# Substitutions in an antibody Fv against a bacterial endonuclease

The target is a bacterial endonuclease, or possibly one domain of it: MIHVYAIKSLNRNYIYVGMTDELERRLDQHQNGYEKTTRPYRPFKLIYTELHQGRKSARAQEKYLKSAAGFNYDCRIQ

The starting Fv, numbered sequentially along each chain, is: VH: QVQLQQSGAELMNPGASVKISCKSTGYPFTRLIFEWVKQRPGHGLEWMGEIIPALNKANHNEKFKGKAIFTADASSNTAYMELSSLTSEDSAVYYCARQSNENGVPLAYWGQGTLVTVSA VL: DVLMTQTPLSLPVSLGDQASISCRSSQTLLYSGGINLLEWYLQKPGQSPKLLIYKASNRFSGVPDRVSGSGSGTDFTLKISRVEAEDLGVYYCFQSSQLPYTFGGGTKLEIK

Computed backbone of the complex, before any changes:
Amino acid sequence: MIHVYAIKSLNRNYIYVGMTDELERRLDQHQNGYEKTTRPYRPFKLIYTELHQGRKSARAQEKYLKSAAGFNYDCRIQ
Amino acid sequence: QVQLQQSGAELMNPGASVKISCKSTGYPFTRLIFEWVKQRPGHGLEWMGEIIPALNKANHNEKFKGKAIFTADASSNTAYMELSSLTSEDSAVYYCARQSNENGVPLAYWGQGTLVTVSA
Amino acid sequence: DVLMTQTPLSLPVSLGDQASISCRSSQTLLYSGGINLLEWYLQKPGQSPKLLIYKASNRFSGVPDRVSGSGSGTDFTLKISRVEAEDLGVYYCFQSSQLPYTFGGGTKLEIK
Repeated sequence: MIHVYAIKSLNRNYIYVGMTDELERRLDQHQNGYEKTTRPYRPFKLIYTELHQGRKSARAQEKYLKSAAGFNYDCRIQ
Repeated sequence: QVQLQQSGAELMNPGASVKISCKSTGYPFTRLIFEWVKQRPGHGLEWMGEIIPALNKANHNEKFKGKAIFTADASSNTAYMELSSLTSEDSAVYYCARQSNENGVPLAYWGQGTLVTVSA
Repeated sequence: DVLMTQTPLSLPVSLGDQASISCRSSQTLLYSGGINLLEWYLQKPGQSPKLLIYKASNRFSGVPDRVSGSGSGTDFTLKISRVEAEDLGVYYCFQSSQLPYTFGGGTKLEIK
């Protein structure tokens, strides 16, 4: 099972979209600053998640949410 | 200047549906999350759910899943809530609200409210 | 769901009194970075709610400094040092730590 998720900065209007098979561990990585892209915007709150059976489905949804079709320019920061 | 303008009061028959609008100005619409809050007469505030326009996804209070649908139209800077299968329990003032501009604090700015009255 | 319990339900005061309102959550609202995801709102009669205090202790723009918030974790307090007529209405606490987000039941501040 793969999670497609969104986290929101508690201090800025910033949303990051990702995918992972280990949501709790991945969220801890964001909170602890291990992810360079999101490090400046810590701390975070999980605001959205959905489950996918496999990586192909999850990656398609992740790309959709990141792309111009599901986006604002703040979500483009990787 | 921040402004959330809601659609006007509605008098509805039981079983009908109603769609309430919330037009946002004064800050980029897709940078925000919009919340919906119910207040029955003489009662407190109840969080119904939210629309995340950047994702075109909603989170629901489970109590309102199946009752309320949240959508957003970025081209008109408008969030919507549709209530279905109306009963007297749905008679209330409904507020839209959104986060603060730069720091994301929830429910910082509120619409004027929309009174929905469902005849018995 | 996170249960938010406000006390008292009604708080009659004279103008110039100090007022204190309690909000207790069934789960911690303390988040990463030392942030408590707790807000306070005032709803005056016939008006929409207005934000007063965010992240437990920060005054929102335009809120007078006689209104203050404190607390952490599960226990939070709103204080008004000298009640004025514009402070009357119903106060709500609110948590956004966990979905679904929840309000307290409200505290009516009124003239005795």

All structures and effects described here are computed predictions, not measurements.

## 1. Light-chain Tyr31 to Ser

Light-chain Tyr31, in CDR-L1, rests against target Leu10 and Lys45. Serine here is predicted to diminish binding sharply, and the starting Fv remains the working design. The mutant has no reliable docked arrangement, probably because a small hydroxyl side chain cannot replace the ring's broad surface.

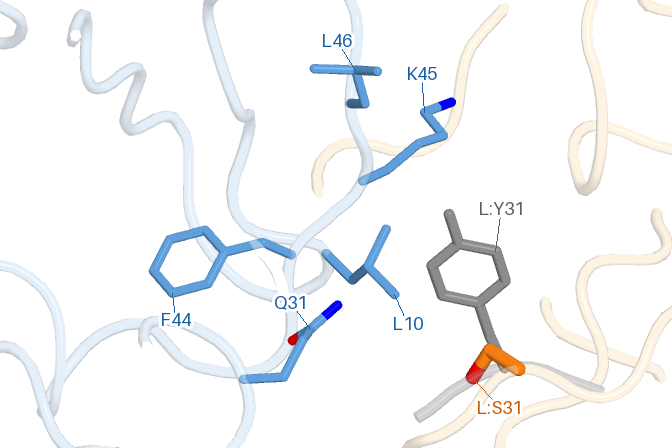
Light-chain Tyr31 to Ser, overlaid on the earlier pose near target Leu10 and Lys45, with the old side chain gray, the new one orange and target residues blue. In every panel, a dashed line is a polar contact in that particular model; a bond that most other predictions lack is treated as absent in the text.

## 2. Light-chain Lys55 to Trp

In CDR-L2, light-chain Lys55 hydrogen-bonds to target Asn11 and the backbone of Leu10. With tryptophan, the modelled interaction gets much weaker, and lysine stays. No dependable pose emerges. A rigid indole is probably unable to reach these loop groups as the flexible amine does.

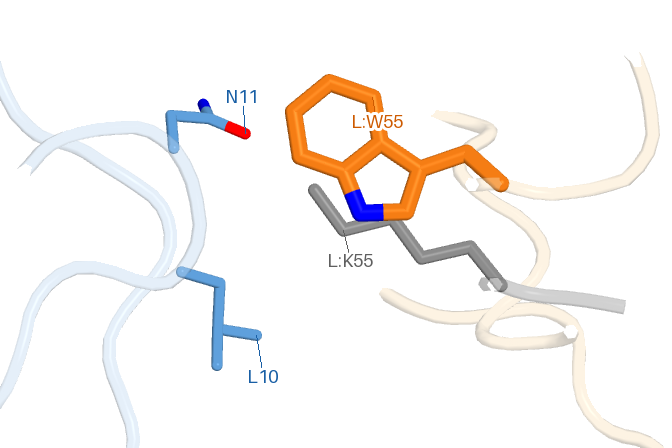
Light-chain Lys55 to Trp, with target Leu10 and Asn11.

## 3. Light-chain Gly33 to Met

Light-chain Gly33, in CDR-L1, only grazes target Pro43. The methionine mutant is far inferior by the score and is dropped. Its placement on the target is uncertain, so contacts offer no explanation. The loop may need glycine's backbone freedom, or may lack room for a side chain.

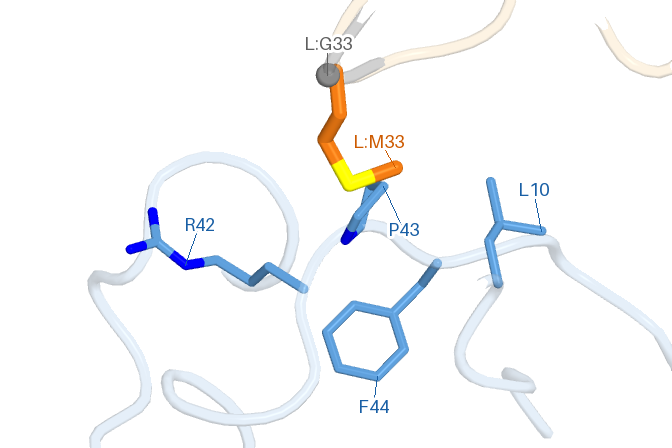
Light-chain Gly33 to Met, overlaid on the earlier pose near target Leu10, Arg42 and Pro43.

## 4. Heavy-chain Gln99 to Glu

Heavy-chain Gln99, in CDR-H3, forms a hydrogen bond with target Asn13. Glutamate is predicted to boost binding, and this mutant becomes the working design. Glu99 makes a salt bridge with target Lys8 in place of that bond, while heavy-chain Tyr27 also loses its bond to Asn13. The two side chains are nearly the same shape, so charge pairing is the likely benefit.

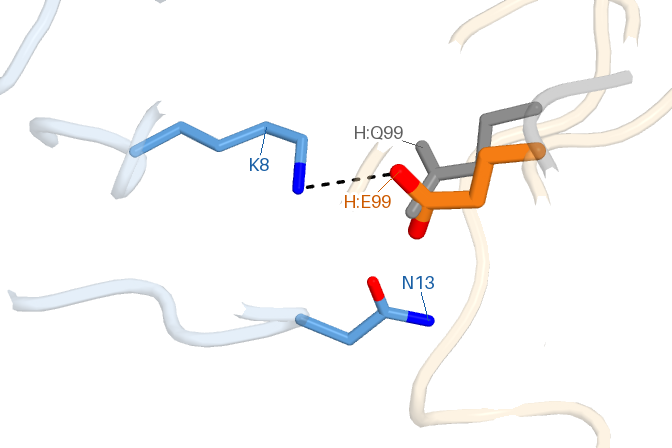
Heavy-chain Gln99 to Glu, with target Lys8 and Asn13.

## 5. Heavy-chain Ile52 to Met

Heavy-chain Ile52, in CDR-H2, lies against Ile47 on a target strand. The modelled interface deteriorates with methionine, so isoleucine is retained. Met52 reaches target Tyr48 as well as Ile47, but heavy-chain Asn101 and Glu102 lose backbone hydrogen bonds to target Asn13. The longer side chain may shift how the Fv sits.

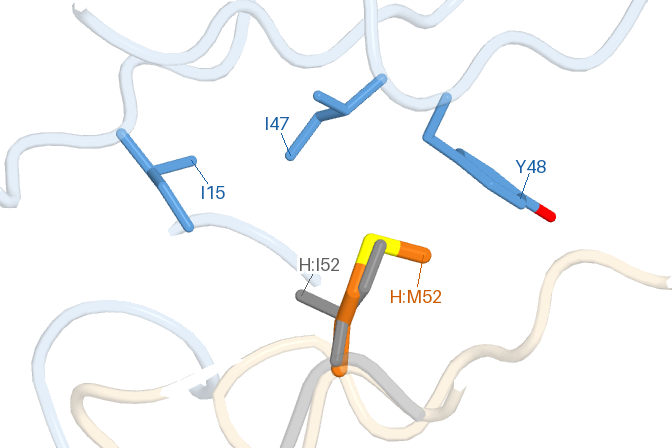
Heavy-chain Ile52 to Met, with target Ile15, Ile47 and Tyr48.

## 6. Light-chain Leu99 to Gln

Light-chain Leu99, in CDR-L3, has no persistent contact with the target. Glutamine leaves predicted binding essentially unchanged and is not adopted. It also stays clear of the target, and a new contact between heavy-chain Lys57 and target Leu65 brings no evident benefit.

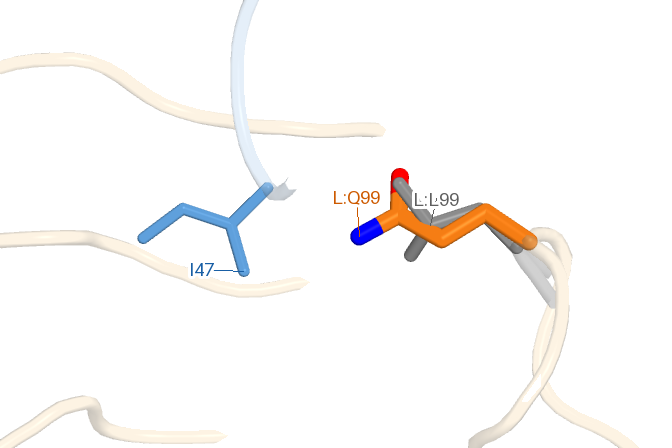
Light-chain Leu99 to Gln, with target Ile47.

## 7. Heavy-chain Ala54 to Phe

Heavy-chain Ala54, in CDR-H2, touches Tyr73 on a target helix. Phenylalanine is predicted to impair binding and is discarded. The ring meets target Ile15 and Asn72 instead, and heavy-chain Leu55 gains contact with target Tyr48. However, heavy-chain Ser100, Asn101 and Glu102 lose backbone hydrogen bonds to target Asn13, suggesting that the bulk displaces the neighboring interface.

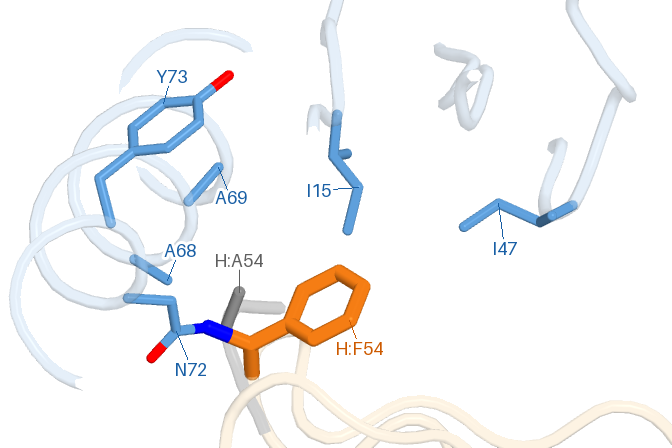
Heavy-chain Ala54 to Phe, with target Ile15, Asn72 and Tyr73.

## 8. Light-chain Leu99 to Ile

Light-chain Leu99, which does not steadily engage the target, is now replaced by its isomer. The mutant is level with the working design by the score, and leucine stays. Ile99 finds no lasting partner, while heavy-chain Lys57 replaces Leu55 against target Leu65. Both substitutions at this position suggest that it contributes little.

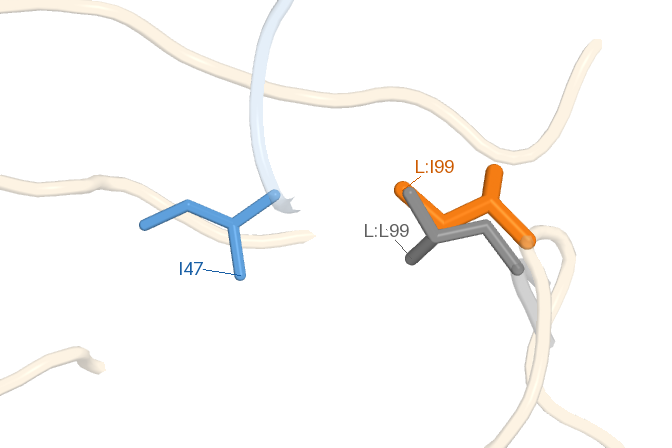
Light-chain Leu99 to Ile, with target Ile47.

## 9. Heavy-chain Pro28 to Lys

Heavy-chain Pro28, in CDR-H1, makes no consistent target contact. With lysine, the modelled interaction is about as strong, and the working design stands. Lys28 merely brushes target Asp74 without forming a salt bridge, so the opposite charges probably add little.

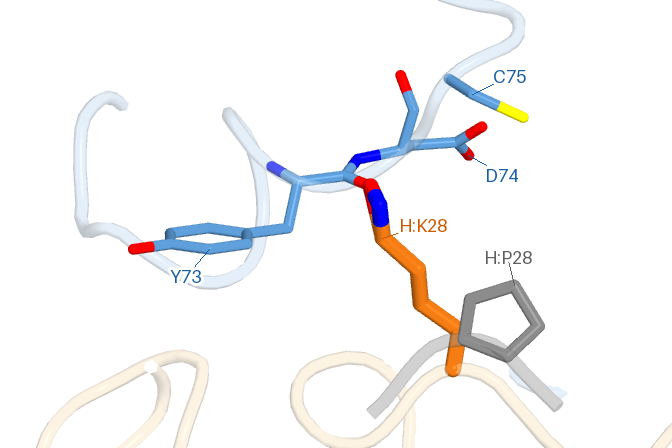
Heavy-chain Pro28 to Lys, with target Tyr73, Asp74 and Cys75.

## 10. Heavy-chain Gly104 to Ile

Heavy-chain Gly104, in CDR-H3, hydrogen-bonds through its backbone to target Asn13. The modelled interface improves with isoleucine, which joins Glu99 in the working design. Ile104 lies along the target loop from Leu10 through Asn11 and Arg12 to Asn13, probably filling space that glycine leaves empty.

The bonding around target Asn13 also rearranges. Backbone bonds from heavy-chain Ser100, Asn101 and Glu102 give way to bonds from the Arg31 backbone and the Asn101 side chain. Losing the earlier bonds therefore need not be costly when other contacts replace them.

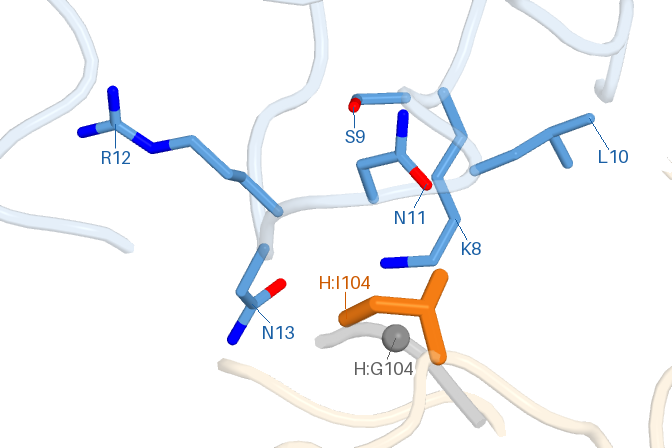
Heavy-chain Gly104 to Ile, with target Leu10, Asn11, Arg12 and Asn13.

## 11. Heavy-chain Leu55 to Ile

Heavy-chain Leu55, in CDR-H2, sits against target Tyr48. Isoleucine makes no appreciable difference to predicted binding and is not carried forward. It keeps that contact and adds target Leu65, so this hydrophobic patch appears to accept either isomer.

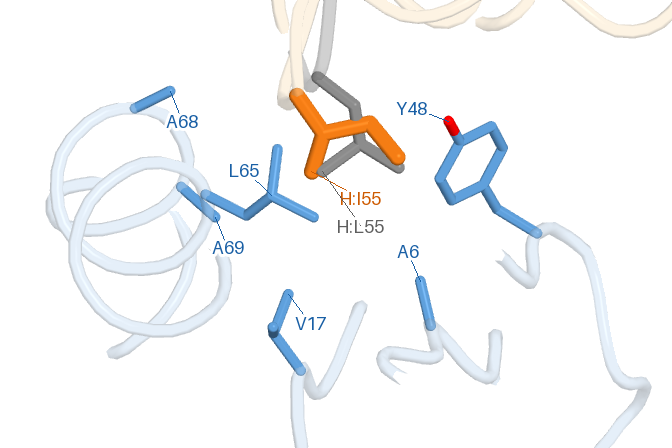
Heavy-chain Leu55 to Ile, with target Tyr48 and Leu65.

## 12. Heavy-chain Asn101 to Ser

Heavy-chain Asn101, in CDR-H3, is hydrogen-bonded to target Asn13. The modelled interface holds steady with serine, and the working design keeps asparagine. The shorter Ser101 only skims Asn13, which suggests that this bond is dispensable.

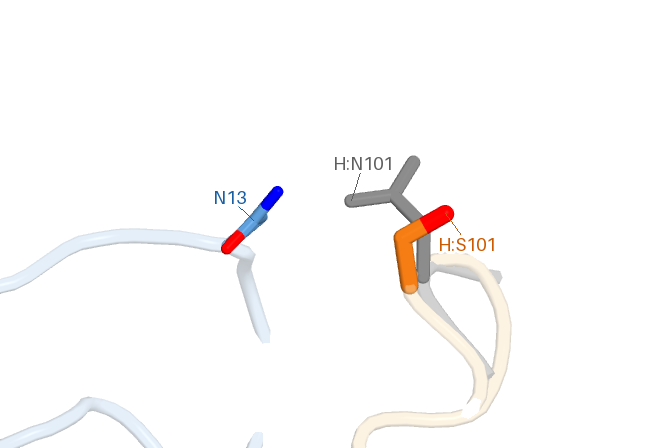
Heavy-chain Asn101 to Ser, with target Asn13.

## 13. Light-chain Ile35 to Pro

Light-chain Ile35, in CDR-L1, contacts target Leu10 and Pro43. The proline mutant is comparable by the score and is set aside. It retains Leu10 but loses Pro43, so the latter contact is probably minor.

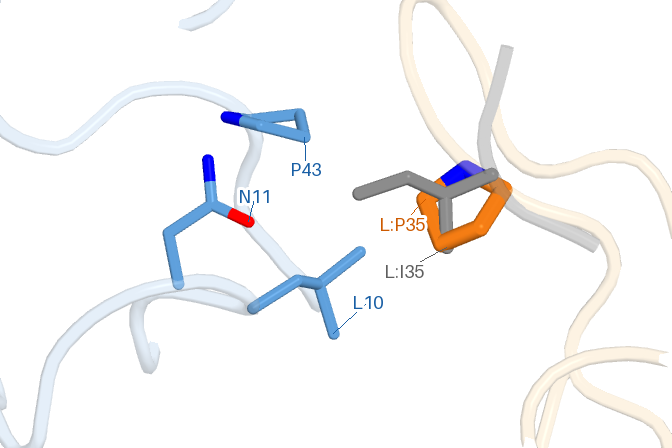
Light-chain Ile35 to Pro, with target Leu10 and Pro43.

## 14. Heavy-chain Thr30 to Ala

Heavy-chain Thr30, in CDR-H1, leans on target Asn72 and hydrogen-bonds to its backbone. Predicted binding is much the same with alanine, and threonine remains. Ala30 touches target Asn72 and Arg76 without that bond. Heavy-chain Arg31 loses its bond to target Asn13, and heavy-chain Ile33 its contact with target Lys8. The contacts do not explain why these losses are tolerated.

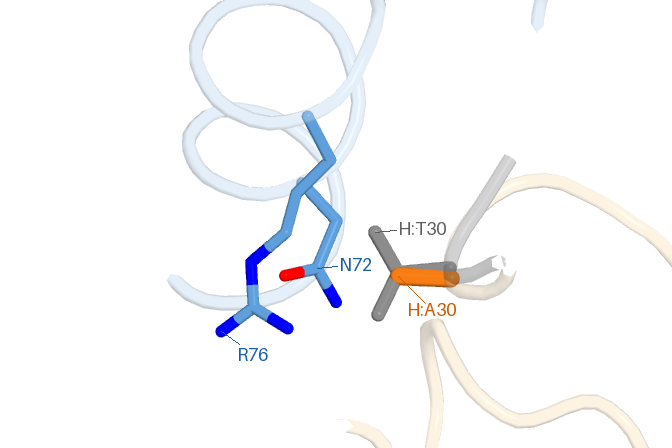
Heavy-chain Thr30 to Ala, with target Asn72 and Arg76.

## 15. Heavy-chain Arg31 to Phe

Heavy-chain Arg31, in CDR-H1, lies against target Tyr73 and bonds through its backbone to Asn13. Phenylalanine is predicted to impair binding severely and is rejected. With no trustworthy pose, the cause is uncertain. Arginine's reach or its positive charge may matter, and a rigid ring supplies neither.

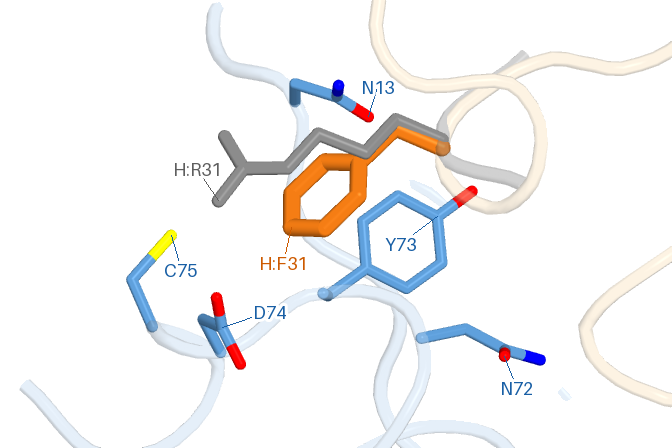
Heavy-chain Arg31 to Phe, overlaid on the earlier pose near target Asn13, Tyr73 and Asp74.

## 16. Heavy-chain Tyr27 to Phe

Heavy-chain Tyr27, in CDR-H1, makes only glancing contact with target Asn13 in the working design. Removing its hydroxyl leaves the modelled interaction about the same, and tyrosine is kept. Phe27 has no stable target partner, heavy-chain Thr30 loses its packing against target Asn72, and heavy-chain Arg31 again loses its bond to Asn13. These contacts appear to contribute little.

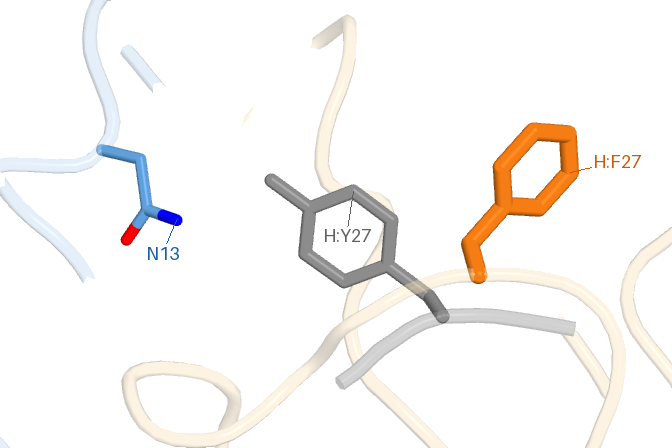
Heavy-chain Tyr27 to Phe, with target Asn13.

## The final design and what the target favors

The best design carries two heavy-chain substitutions, Gln99 to Glu and Gly104 to Ile. It is far superior to the starting Fv by the score, although confidence in its modelled interface is only moderate.

Its sequence is: VH: QVQLQQSGAELMNPGASVKISCKSTGYPFTRLIFEWVKQRPGHGLEWMGEIIPALNKANHNEKFKGKAIFTADASSNTAYMELSSLTSEDSAVYYCARESNENIVPLAYWGQGTLVTVSA VL: DVLMTQTPLSLPVSLGDQASISCRSSQTLLYSGGINLLEWYLQKPGQSPKLLIYKASNRFSGVPDRVSGSGSGTDFTLKISRVEAEDLGVYYCFQSSQLPYTFGGGTKLEIK

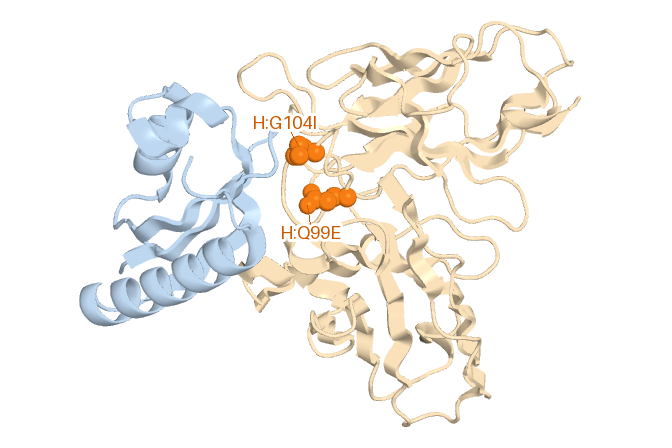
The final complex, with the target pale blue, the Fv pale orange and the substituted side chains as orange spheres.

The predictions favor a close fit around target residues 8 to 13. This means an acidic side chain at heavy-chain 99 to pair with Lys8, and a branched hydrophobic one at heavy-chain 104 to cover the loop. They also favor keeping the aromatic light-chain Tyr31 against target Leu10 and Lys45, the hydrogen-bonding light-chain Lys55 at the Leu10 backbone, and the long heavy-chain Arg31 against target Tyr73.

On the target strand bearing Ile47 and Tyr48, the models favor isoleucine over methionine at heavy-chain 52 and accept leucine or isoleucine at 55. The salt bridge from heavy-chain Lys57 to target Glu50 and the hydrogen bonds from light-chain Ser96 and Tyr101 to target Lys45 are present in both the starting and final models, but are untested.

Heavy-chain 27, 28, 30 and 101 and light-chain 35 and 99 tolerate the substitutions tried, with no predicted gain. The predictions argue against adding bulk at light-chain Gly33 or heavy-chain Ala54, shrinking light-chain Tyr31, and placing aromatic rings at light-chain 55 or heavy-chain 31.